Side-chain changes in a minibinder against a Bellilinea nucleotidyltransferase

The target was a nucleotidyltransferase from Bellilinea, modelled with this sequence: MTAMDLEEIRRYVPQIYQIAAKFGISKIFIVGSVARGDQTLHSDLDLLIEIEEGTPLFNVAGFAYECERLIGKKIDVIPLSVIEKQSDQNFYKKIRKEAVPI

The starting minibinder had 93 residues: HPSEEERREAEAAYIRTKFHFVRTLGGFMFKKGVELDVDFDGEFERLSPEKKLETLSILEEKLKDILSDEEYQQVMEDMKELREALRELLALQ

A model of the two together, with the target as the first chain:
């Protein structure tokens, strides 16, 4: 097995957005080690997402589950709405700076 | 009287811990094809912190029959953090 890089993940983008539409996810960014290019063989795929207004938080779990089945990697998902409400705005700025839209 | 910053931090912790709890629990529920009768975005959000804690206690008992021991342990770890955040909100009322 080899570490999945950003180029490999981009091949899944049409299918990821198909799932996103099903669960009310409007925008997806790659963050973390894959976004930085320092992923290892067992790194999680870290996603920052925007959720459509009125979308239940439970839908995020469904989105992550179906994406994990599609890609074969564990996916950590963080909604923008959760991060922006945290008191540590430096962390929010760092995440937004490294975020790679897909 | 609590400071504005203390209240904001407690609310931020609640939002974060609730998300982690719902994410973990939801993942197991989707894998099992099981639905829960708790609306974390509507009815639950309208409850006082005291009533939210009561709801979590009821849910904890139901989850023993639904989740494997390993899954249950993971969800209870997240629920512990959520309970702590709720207790902080209750203390700041």

All structures and effects on binding described here came from computation, not from measurement.

The first design made the changes R16L and L36P. In binder helix 1, R16 had hydrogen-bonded to target Q86, while loop residue L36 had only grazed target F58. The pair was predicted to be advantageous, and this design became the reference, the one on which further changes were made and judged. L16 packed against Q86 and P36 against F58, although binder F40 lost its contact with F58. Proline may have steadied the loop, but either change could have supplied the gain.

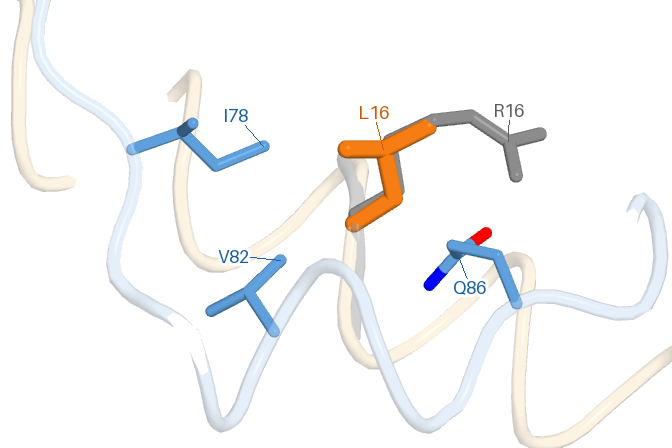
R16L beside target I78, V82 and Q86, with the old side chain in gray, the new one in orange and target residues in blue. Here and below, any dashes link polar atoms that lie close in one sampled model; the discussion ignores those that don't recur across predictions.

Next came F30Y and L90R. In helix 1, F30 had rested against target F23, F58, G62 and Y65, whereas L90 in helix 4 had no lasting target contact. Predicted to be helpful, both changes joined the reference. Y30 traded F58 for a hydrogen bond to target E66, and binder L25 and F40 now met F58. Tyrosine plausibly suited the site by keeping the ring while adding a polar tip, though L90R may also have contributed.

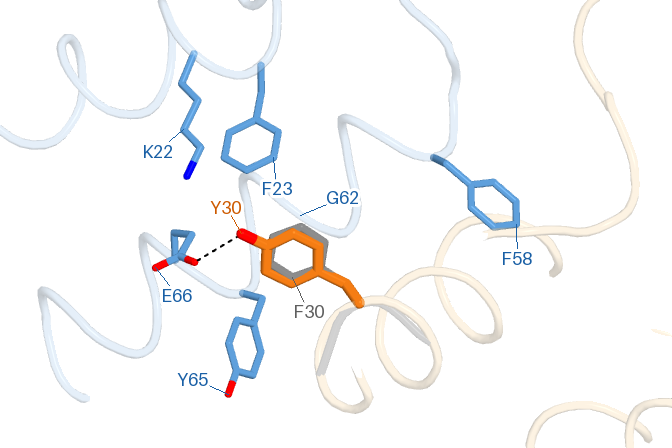
F30Y among target K22, F23, F58, G62, Y65 and E66.

F19I was then paired with D41F. In helix 1, F19 had contacted target V60, V77, I78, P79 and V82; in helix 2, D41 had touched target P56 and hydrogen-bonded to the L57 backbone. The result was predicted to be very damaging. I19 reached only target L57, P79 and V82, F41 lay against target F58, and binder A12 and Y30 lost their hydrogen bonds. Isoleucine probably covered the hydrophobic patch poorly, and a phenylalanine side chain could not replace aspartate's hydrogen bond.

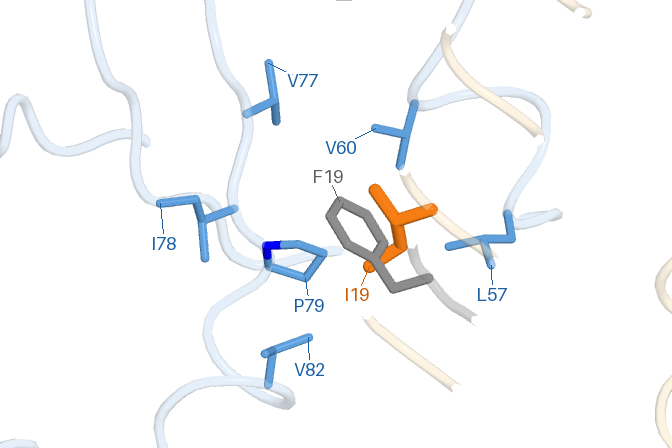
F19I with target L57, V60, V77, I78, P79 and V82.

Another design combined V22F and P36Q. In helix 1, V22 had sat against target L57 and F58, with P36 also on F58. These changes were predicted to be severely harmful. Both new residues kept the same partners, and binder K18 gained L57, so the contacts alone gave no explanation. Crowding at position 22 or a looser loop was possible.

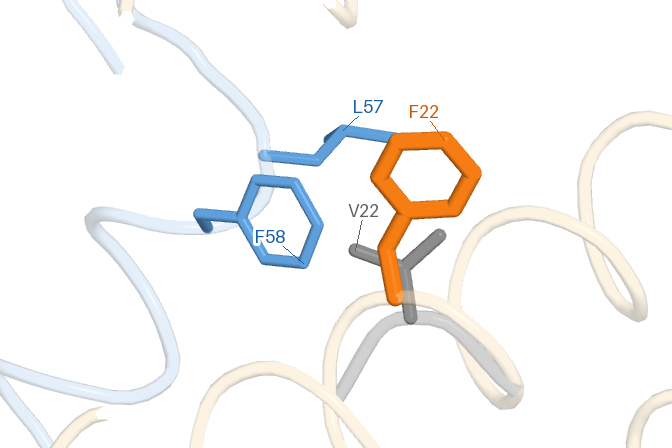
V22F next to target L57 and F58.

F19I appeared again with P36W, replacing the ring on the target's V60 and V77 to V82 patch and the proline on target F58. A strongly damaging effect was predicted. I19 retained only target P79 and V82, and although W36 touched F58, binder L25 no longer did. The repeated shrinkage of contact at position 19 suggested that the ring mattered.

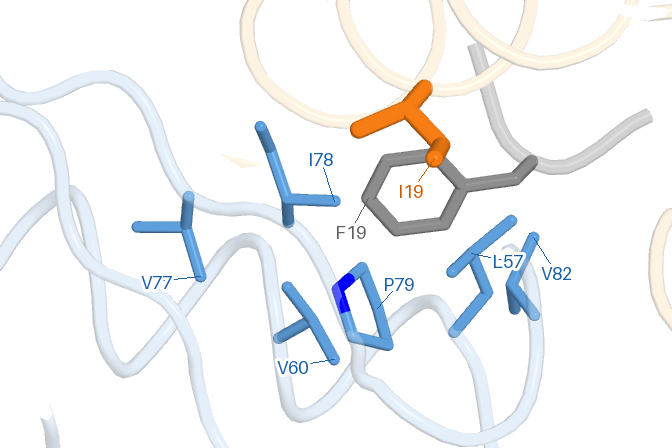
F19I facing target L57, V60, V77, I78, P79 and V82.

V22T and Y30W altered the valine on target L57 and F58 and the tyrosine on target F23, G62, Y65 and E66. Together they were predicted to be harmful. T22 only brushed its partners, while W30 gave up E66, reached target A61 and hydrogen-bonded to the F58 backbone. Polar threonine likely suited its hydrophobic neighbours less well, though the larger ring may have had its own cost.

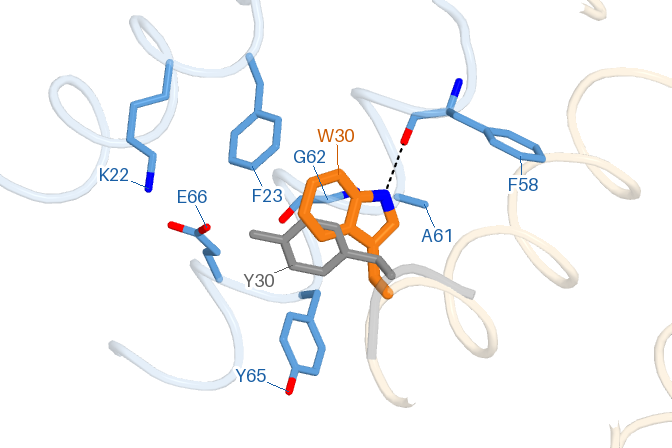
Y30W among target K22, F23, F58, A61, G62, Y65 and E66.

The next design carried E9Q and V22Y in helix 1, where E9 had scarcely reached target S87 and V22 had met target L57 and F58. It was predicted to be highly damaging. Q9 had no persistent contact, and Y22 kept valine's partners. The contacts left the loss unexplained, but the resemblance to the V22F design suggested too little room for a ring.

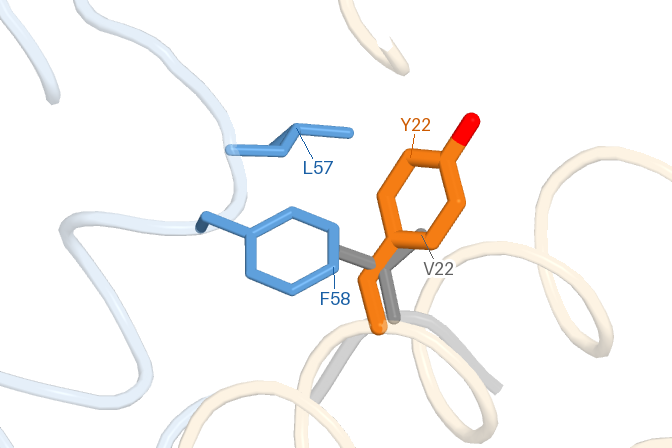
V22Y beside target L57 and F58.

K18W and P36I replaced a helix 1 lysine that grazed target L57 and the proline lying on target F58. The combination was predicted to be very harmful. W18 packed against L57, but I36 lost steady contact, and binder L16 and F19 parted from target Q86 and V60, respectively. An altered loop or the bulky tryptophan may have disturbed the seating of the helix.

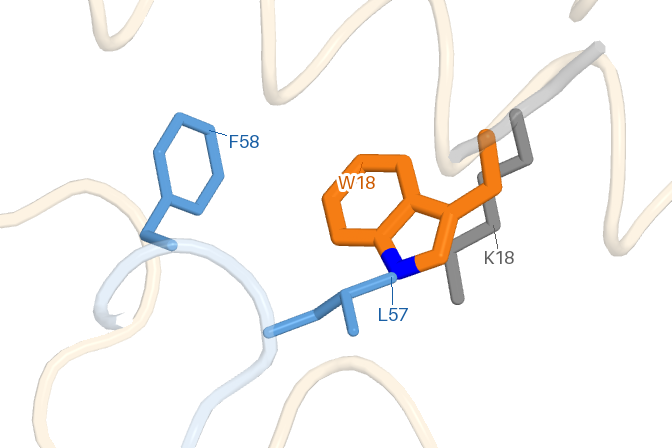
K18W near target L57 and F58.

A12F and R23P both fell in helix 1. A12 had held target Q86 through packing and a backbone hydrogen bond; binder R23 had touched target A61 and hydrogen-bonded to the I75 backbone. The changes were predicted to be severely damaging. The binder could not be placed reliably, leaving its new contacts unknown. Proline, which lacks a backbone amide hydrogen, probably disrupted the helix, and F12 may have added crowding.

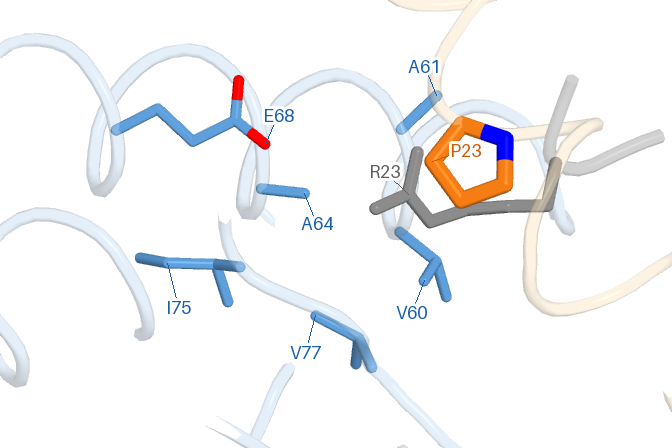
R23P with target V60, A61, A64, E68, I75 and V77.

V34I and V38P changed two loop valines, neither in steady contact with the target. This design was predicted to be advantageous and became the reference. I34 still had no stable partner, and P38 lightly touched target P56. Binder K18 and F19 gained target L57, while Y30 exchanged target E66 for A61. A stiffer loop may have adjusted the fit indirectly, and the E66 hydrogen bond appeared dispensable.

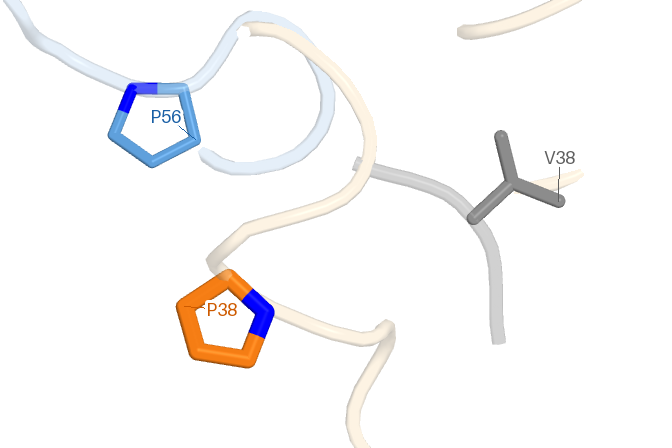
V38P near target P56, with the old binder laid onto the new pose.

In this reference, K18Y and Y30L replaced the lysine on target L57 and the tyrosine spanning target F23, A61, G62 and Y65. The predicted effect was strongly harmful. Y18 kept L57, but L30 reached only A61 and Y65. Leucine probably could not cover the surface that a ring did, although Y18 could have shared the blame.

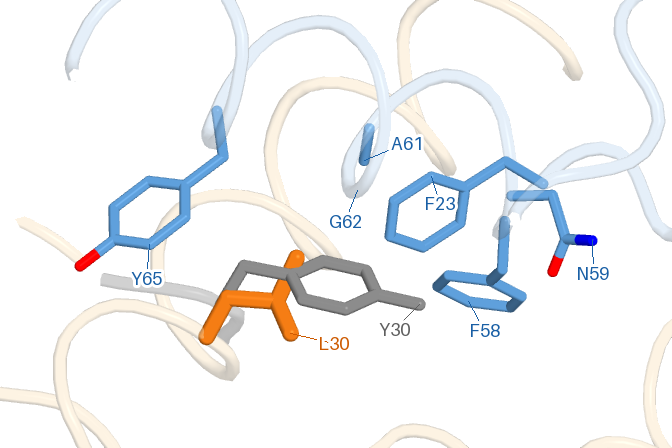
Y30L among target F23, F58, N59, A61, G62 and Y65.

L16K and P36T followed, at positions that had packed against target Q86 and F58, respectively. They were predicted to be very damaging. Both contacts survived, and binder F19 lost only target I78, which hardly explained so large a decline. The nonpolar character of leucine or the rigidity of proline may have counted for more than contact alone.

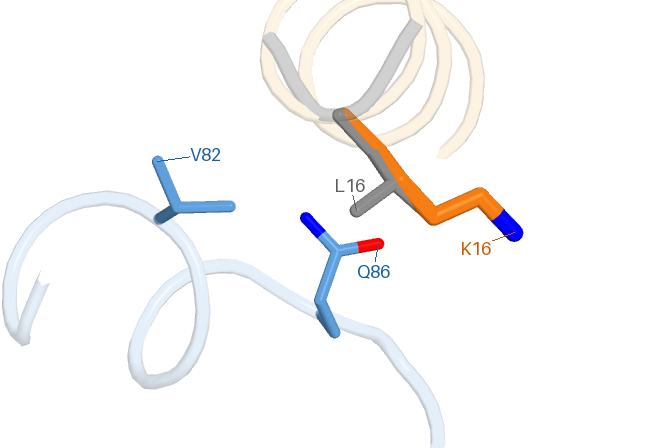
L16K beside target V82 and Q86.

A12K and P36A changed the alanine bonded through the backbone to target Q86 and the proline on target F58. This pairing was predicted to be highly harmful. Both residues kept their packing partners, but position 12 lost its hydrogen bond, and the restored bond from binder Y30 to target E66 did not compensate. Lysine may have hindered a close approach, or alanine may have loosened the loop.

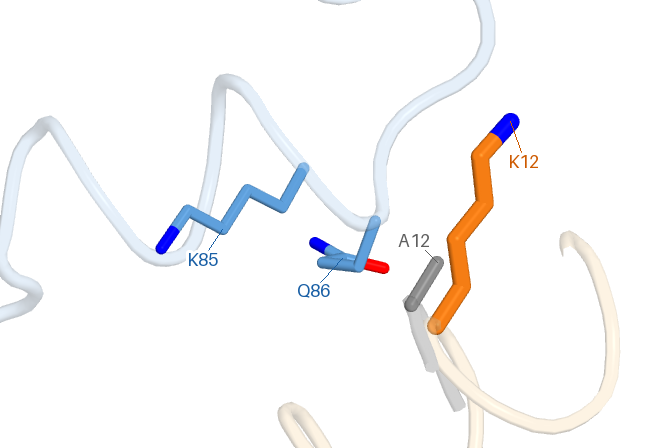
A12K next to target K85 and Q86.

F19L and K31I replaced the ring contacting target L57, V60, I78, P79 and V82 and a helix 1 lysine resting on target Y65. The prediction was of a severely damaging effect. I31 kept Y65, whereas L19 held only P79 and V82, and binder L16 lost target Q86. Like isoleucine, leucine seemed too small to span the patch.

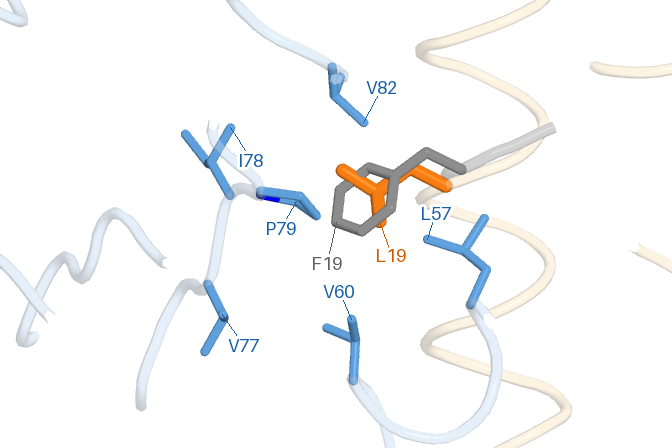
F19L with target L57, V60, V77, I78, P79 and V82.

K18E and F40M altered the lysine on target L57 and a helix 2 phenylalanine on target F58. They were predicted to be harmful. E18 still met L57 and binder P38 settled against target P56, but M40 made no lasting contact. Lost aromatic packing was a likely cause, though its effect could not be separated from the charge reversal.

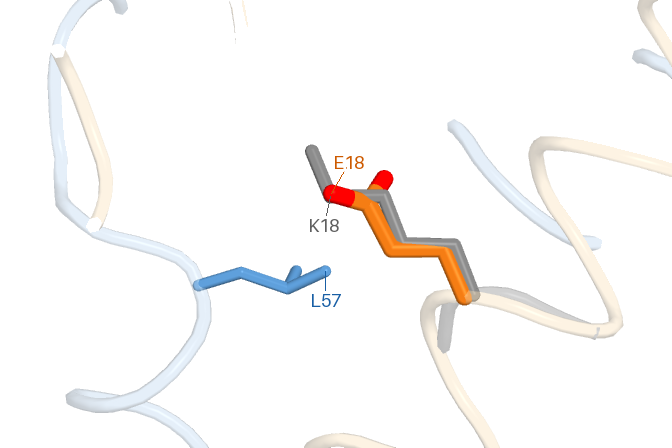
K18E beside target L57.

R23N and K31N shortened two basic binder residues. R23 had touched target V77 and hydrogen-bonded to the I75 backbone, and K31 had leaned on target Y65. The design was predicted to be very damaging. N23 packed against target A64 and V77 and bonded to the V77 backbone, and N31 bonded to Y65. The binder also shifted, with A12 leaving target Q86 for F91. The shorter side chains perhaps formed their bonds at the expense of the wider fit.

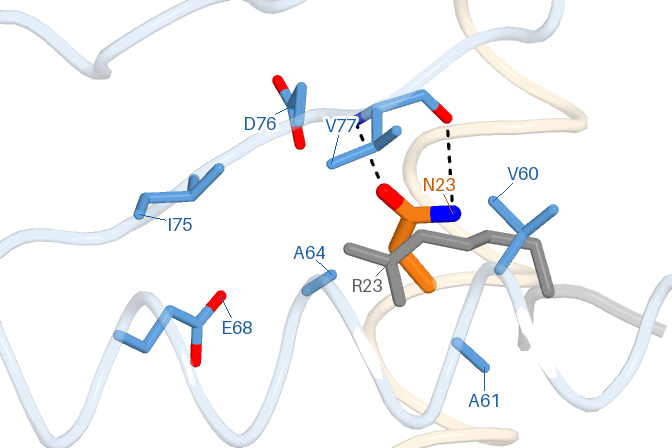
R23N among target V60, A61, A64, E68, I75, D76 and V77.

The best design overall carried R16L, F30Y, V34I, L36P, V38P and L90R. Together these changes were predicted to be highly advantageous relative to the start, and the interface was modelled with confidence.

Its sequence was: HPSEEERREAEAAYILTKFHFVRTLGGFMYKKGIEPDPDFDGEFERLSPEKKLETLSILEEKLKDILSDEEYQQVMEDMKELREALRELRALQ

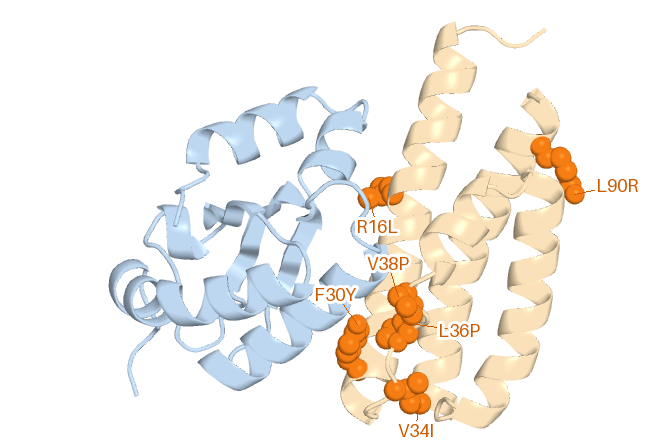
The final complex, with the target in pale blue, the binder in pale orange and side chains differing from the start as orange spheres.

Because changes always came in pairs, the preferences of single positions remained inferences. The predictions favored an interface carried by binder helix 1, with phenylalanine at 19 across target L57, V60, I78, P79 and V82, and tyrosine at 30 against target F23, A61, G62 and Y65. Around target P56, L57 and F58, they favored the binder's compact V22, nonpolar L25, aromatic F40 and acidic D41, supported by K18 and loop prolines at 36 and 38. Small A12 and nonpolar L16 suited target Q86, and the long R23 reached the target's I75 backbone. The predictions disfavored designs with aliphatic replacements at 19 or 30, aromatic or polar residues at 22, bulk at 12, proline or asparagine at 23, or loss of proline at 36, even when new hydrogen bonds appeared.